The target is TsaE, the tRNA threonylcarbamoyladenosine biosynthesis protein from Candidatus Omnitrophota.

Target sequence: MTVKTFSIDETIRVGERLASLLNKGDIIALIGDLGAGKTIFVKGLAKGLGIIEYNYVNSPTFTIIKEYNARFPLYHFDVYRLDEHSFLDTIDYKKYFYSDGITVIEWADKIKDILPEKYLEIRIENIKENERKIDFLGHGKRYMDLVKNGQWAL

Starting minibinder: SKVYRLIPRRLLAGEPPAPGEPSLAMTFAIPADQPPTEEDKASMRAHVEQLRELYGDELVVVDETNGDDPTIITVDEFLAFIDSL

Nothing here is measured in the laboratory; every structure and every effect on binding is a computational prediction.

What happens with A25N/M26Q/Y55R? On the binder's second strand, A25 pairs its backbone with target E67 and M26 rests against target T63 and K66, while helical Y55 has no lasting partner. The mutant is predicted to be harmful. N25 keeps the pairing, but Q26 loses T63, and neighbouring L24 leaves target E53 and Y56. Polar amides may pack less well here, though no swap is isolated.

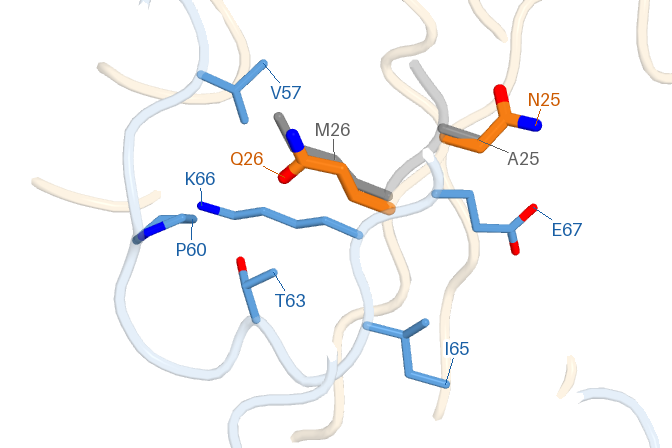
A25N/M26Q near target T63, K66 and E67, with old side chains gray, new ones orange and target residues blue. Here and below, any dashes link polar atoms that lie close in one sampled model; some don't hold up in repeat predictions, and the text doesn't count them.

How about L54D, in the binder's second helix, where leucine leans on target Y56? This swap is predicted to be harmless, with no gain, so the starting design stays. Aspartate still touches Y56 and adds a hydrogen bond to it, perhaps offset by lost bonds to target E53 and K66.

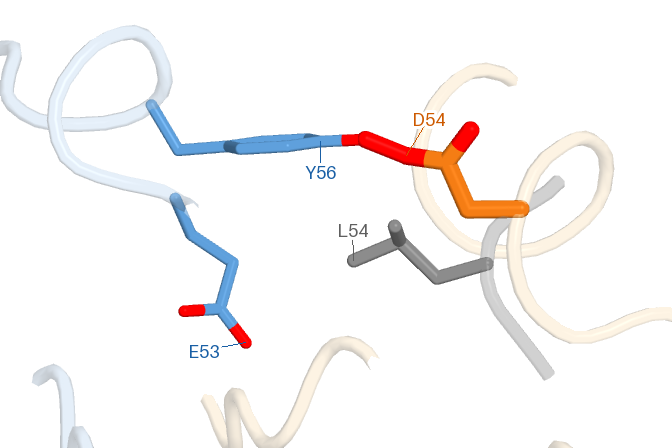
L54D beside target E53 and Y56.

What would you expect from P22E/S23T/M26P? In the binder's loop, P22 grazes target E53 and S23 hydrogen-bonds to E53 and N69; M26 meets target T63 and K66. The combination is predicted to be harmful. E22 gains bonds to target I52, E53 and N69, but T23 and P26 make only glancing contact. Proline lacks a backbone NH and generally suits strands poorly, which may contribute.

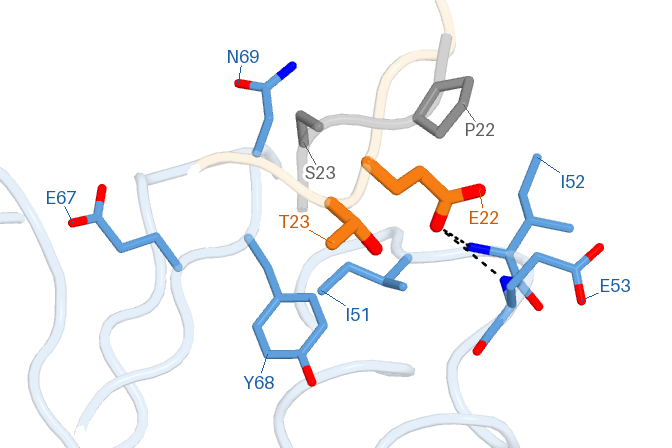
P22E/S23T near target I52, E53 and N69.

And P17L/L24E/A29T? Binder loop residue P17 touches target N69, L24 sits among target E53, Y56 and Y68, and strand residue A29 pairs with target F62. These swaps are predicted to be harmful. L17 keeps its contact and E24 forms a salt bridge with target K66, but backbone pairing with target F62 and I64 disappears. The new charge pair probably cannot repay the lost pairing and leucine packing.

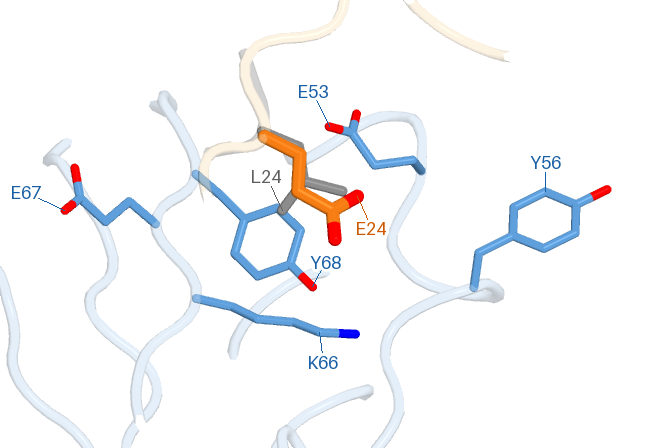
L24E among target E53, Y56, K66 and Y68.

Where does E21M/F28H/M44L lead? Binder loop residue E21 brushes target I52, strand residue F28 lies against target T63, and helical M44 meets target F62. It is predicted to be harmful. H28 adds a hydrogen bond to T63 and L44 retains F62, yet binder residues 24 to 26 each lose some packing. That loosening may outweigh the new bond.

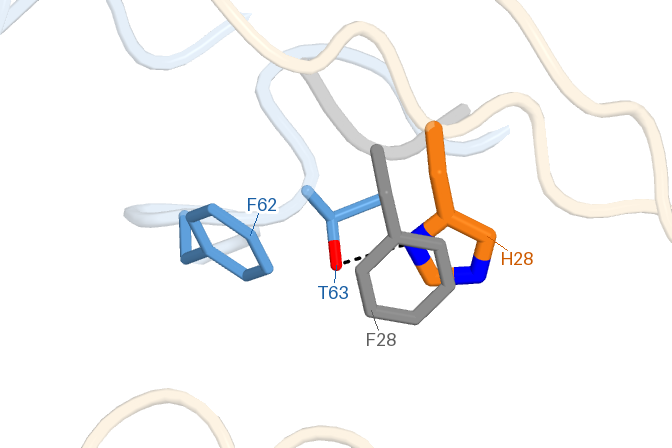
F28H beside target F62 and T63.

What does E21A/A29L/E64L do? Binder loop residues E21 and E64 skim target I52 and K95, respectively, and A29 puts its methyl group against target I64. The mutant is predicted to be harmless and is not kept. L29 preserves the backbone pairing and also reaches target L82, T90 and I91. There seems to be room for a larger side chain, but filling it brings no evident reward.

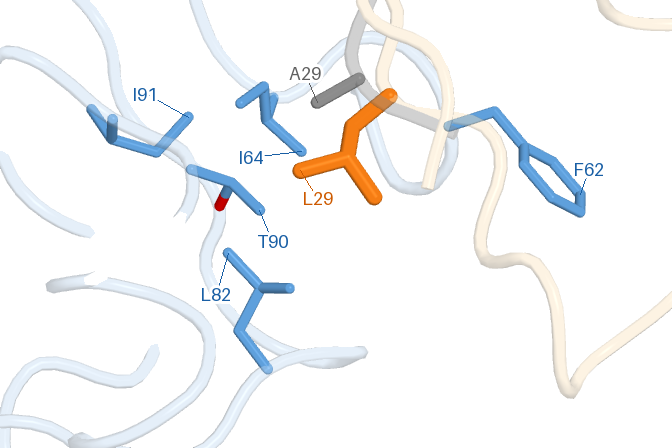
A29L among target I64, L82, T90 and I91.

Then what of A29V alone, replacing that same alanine beside target F62 and I64? It too is predicted to be harmless, leaving the starting design in place. Valine holds both contacts and adds target T90, while binder L24 slips off target Y56. Extra hydrophobic bulk here apparently makes little difference.

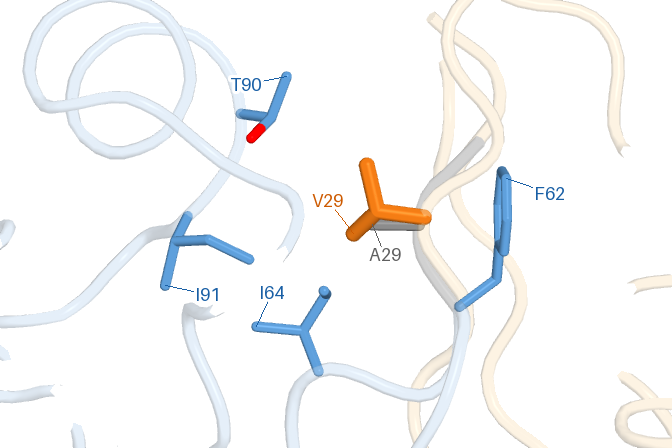
A29V near target F62, I64 and T90.

How does T27N/M44I/L54A fare? Binder strand residue T27 pairs with the backbone of target I64 and I65, while helical M44 and L54 cover target F62 and Y56. This set is predicted to be harmful. N27 adds hydrogen bonds to target I65 and E67, and I44 keeps F62, but A54 no longer reaches Y56. Losing that contact is one plausible cost; placing a beta-branched isoleucine in a helix is another.

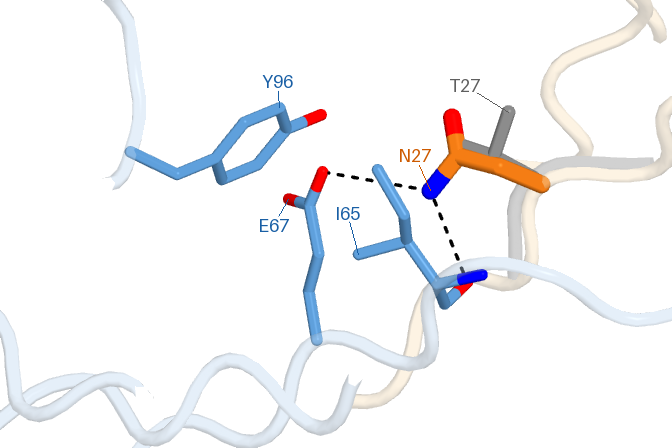
T27N near target I65, E67 and Y96.

What is your guess for A25Q/A29S/H47Y? The binder's alanines pair with target E67 and F62, and helical H47 hydrogen-bonds to target N58 and K66. Together the swaps are predicted to be harmless, and none is adopted. Both pairings survive, while Y47 trades the histidine's bonds for packing against target N58 and P60. Backbone bonds need no particular side chain, which may explain the strand's tolerance.

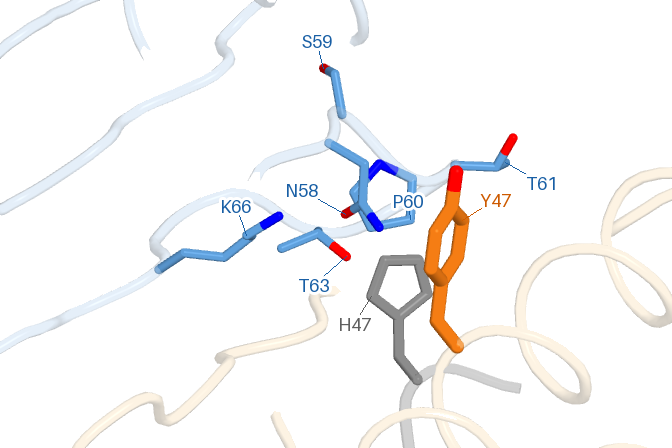
H47Y near target N58, P60 and K66.

What follows from T27R/A29N/D40E? Binder T27 and A29 pair with target I64, I65 and F62, while helical D40 touches F62 and forms a salt bridge with target R81. The mutant is predicted to be helpful and becomes the best design so far. R27 forms a salt bridge with target E67 and a hydrogen bond with Y96, despite the target's positive K95 nearby. N29 now pairs with target T63, adds further hydrogen bonds there and touches T90 and I91. The longer E40 keeps its bridge and also lies against R81. This richer polar network probably helps, though the credit cannot be divided.

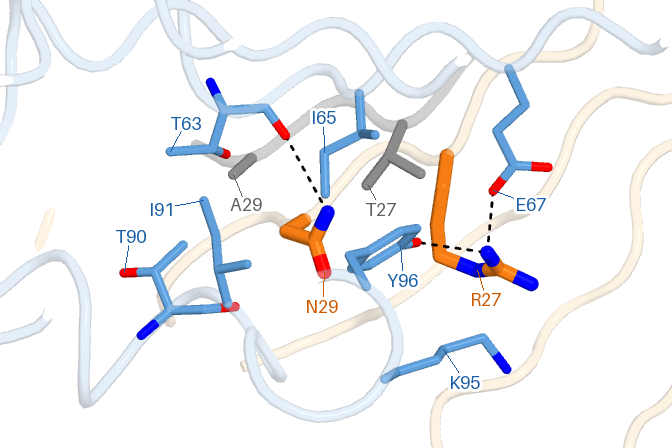
T27R/A29N among target T63, E67, T90, I91, K95 and Y96.

Building on that, what about L12E/A25S/Y55H? Binder L12 and Y55, on separate helices, have no stable contact with the target, and A25 pairs with target E67. These swaps are predicted to be helpful, and all are carried forward. S25 pairs just as alanine does, and E12 and H55 remain unengaged. Elsewhere, binder P31 gains target T90, and binder Q50 replaces H47 in bonding to target K66. The swapped residues' own contacts do not explain the gain.

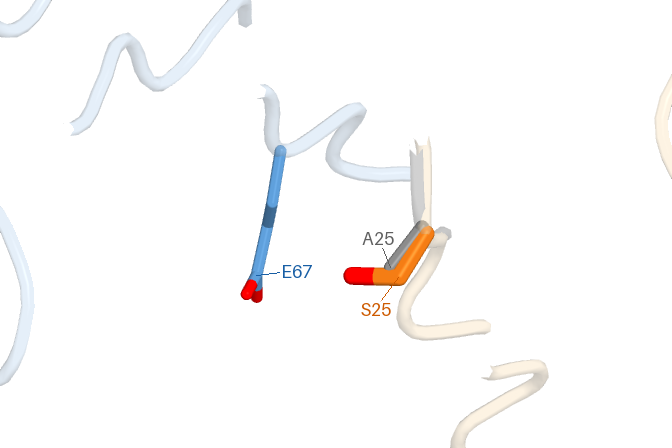
A25S opposite target E67.

What if R27T restores the strand's threonine, where arginine engages target I65, E67 and Y96? The reversal is predicted to be harmless, and R27 stays. T27 keeps the backbone pairing with I65 but has neither the salt bridge nor the bond to Y96. Arginine is therefore dispensable in this setting, perhaps because repulsion from target K95 offsets its attractions.

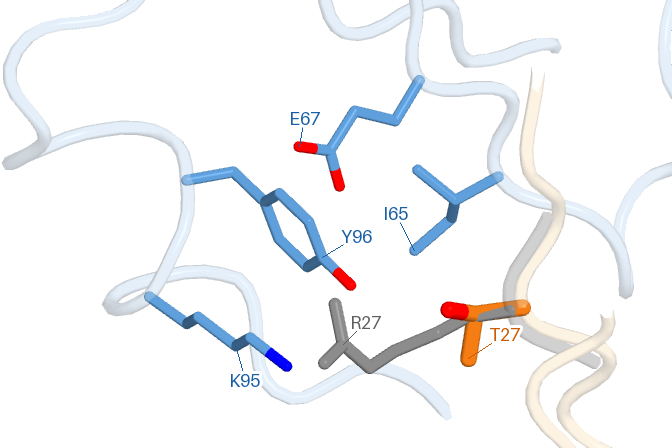
R27T near target I65, E67, K95 and Y96.

How would you judge Q34L, in a binder loop where glutamine now only brushes target F62 and S86? This swap is predicted to be helpful and joins the best design so far. Leucine settles against target F62 and R81, and binder H47 gains a hydrogen bond to target N58. With a lone swap the credit is clear, and the likely reason is nonpolar packing against the aromatic ring and the arginine's hydrocarbon stem.

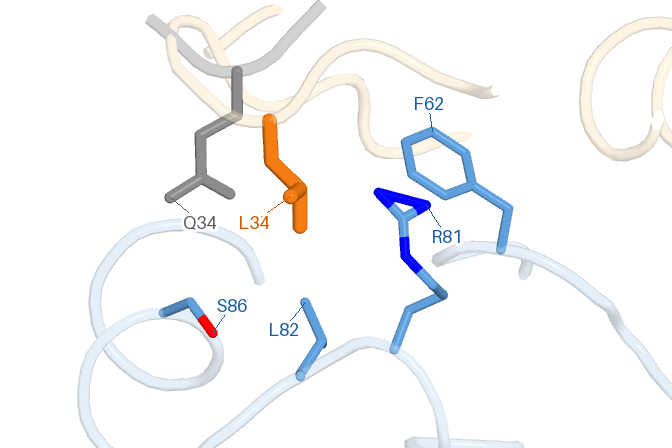
Q34L near target F62, R81 and S86.

What comes of F28E/P31V/P36R? Binder F28 now rests on target I64, and both loop prolines touch target F62, with P31 also meeting T90. The mutant is predicted to be severely harmful. No reliable bound arrangement emerges, so new contacts cannot be described. Putting charges against a hydrophobic patch is a likely problem, and removing prolines may also loosen the loop.

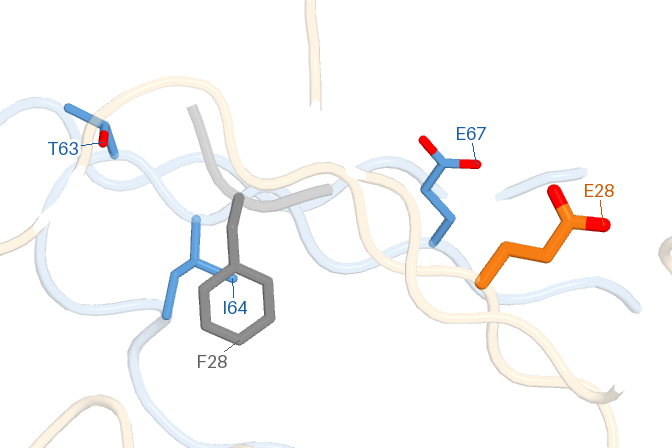
F28E laid onto the earlier design's pose, near target T63, I64 and E67.

And S25H/M26Y/E53V? Binder S25 pairs with target E67, M26 lies against target I64 and K66, and the binder's own helical E53 hydrogen-bonds to target Y56. This combination is predicted to be very harmful. H25 adds bonds to E67 and Y26 keeps both partners, but V53 abandons Y56, and bonds to target T61 and T63 are lost elsewhere. Bulky rings may displace the strand, although the lost Y56 contact could matter too.

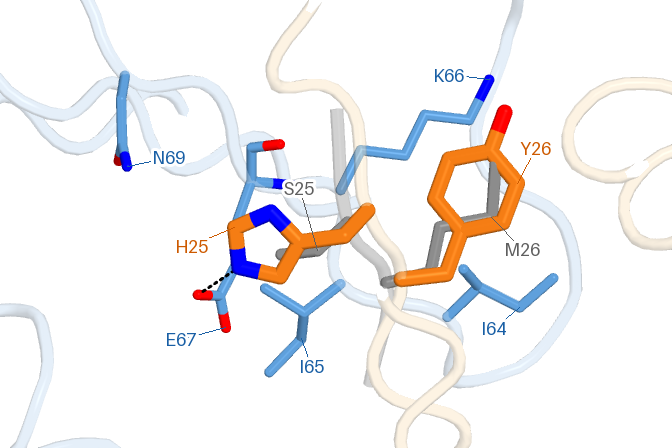
S25H/M26Y along target I64, K66 and E67.

What should we expect of L24Q/R27Y/P35F? Binder L24 touches target E53, K66 and Y68, R27 engages target E67 and Y96, and the backbone of loop residue P35 bonds to target R81. The set is predicted to be strongly harmful. Q24 loses K66, Y27 keeps its backbone pairing but merely leans on E67, and F35 lets go of R81. Since threonine at 27 also lacks the salt bridge and is tolerated, suspicion falls on tyrosine's bulk or the two loop swaps.

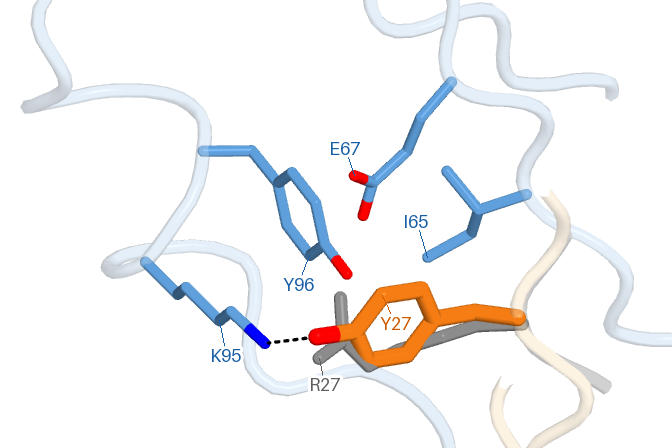
R27Y near target I65, E67, K95 and Y96.

How does R5F/S25K/I30F turn out? On the binder's strands, R5 grazes target E67, S25 pairs with it, and I30 skims target F62 and T63. The mutant is predicted to be harmless but is not retained. F5 and K25 both press against E67, K25 bonds to target N69, and F30 stays marginal. These additions may be too exposed to water to contribute much.

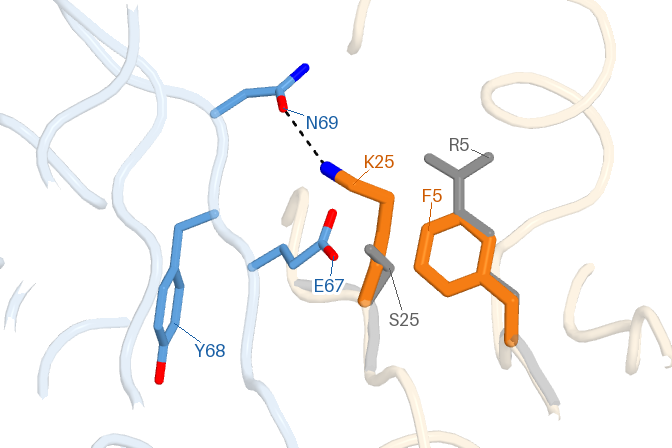
S25K/R5F near target E67, Y68 and N69.

What about M26L, where the binder's methionine meets target I64 and K66? The swap is predicted to be harmless, and methionine stays. Leucine touches the same residues, suggesting that a similarly sized aliphatic side chain does the same job.

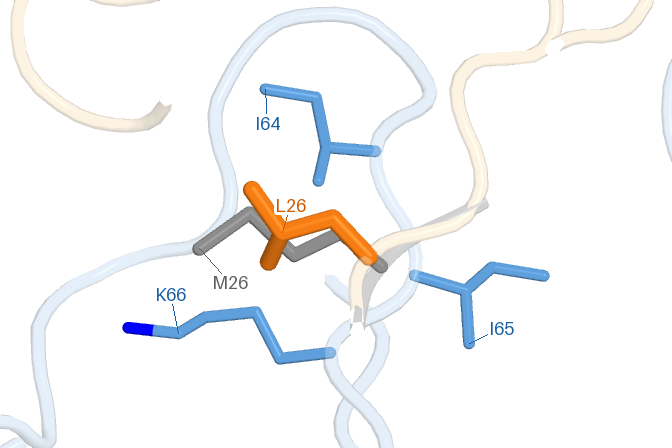
M26L beside target I64, I65 and K66.

The overall best design carries L12E/A25S/T27R/A29N/Q34L/D40E/Y55H. It is predicted to be far better than the starting design, and its interface is modelled with confidence.

Final sequence: SKVYRLIPRRLEAGEPPAPGEPSLSMRFNIPADLPPTEEEKASMRAHVEQLRELHGDELVVVDETNGDDPTIITVDEFLAFIDSL

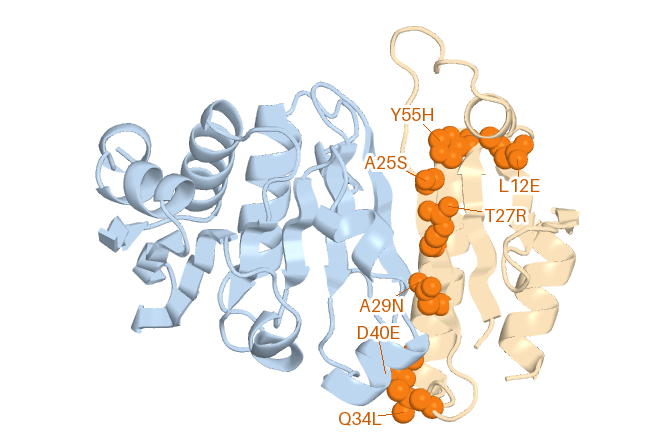
The whole final complex, with the target pale blue, the binder pale orange and side chains that differ from the start as orange spheres.

So what does this target want? The predictions favor a binder strand, residues 25 to 29, whose backbone pairs with target E67, I65 and T63. Along and beside it they favor leucine at 24, methionine or leucine at 26 and phenylalanine at 28, covering target I64, K66 and Y68. Binder position 27 accepts arginine or threonine. Serine at 25 and asparagine at 29 belong to helpful combinations, though neither is tested alone.

Around target F62, the predictions favor nonpolar binder residues: P31, P36, M44 and especially L34, the one individually demonstrated gain. Nearby, acidic E40 and the backbone of P35 hold target R81. The binder's second helix supplies polar H47 and Q50 for target N58 and K66, while its E53 and L54 stay in touch with target Y56.

The predictions disfavor combinations that put proline in the pairing strand, charge in place of F28 and P36, polar residues at 24, or rings at both 25 and 26. Added hydrogen bonds alone are a poor guide, since several mutants gain them and still fare worse.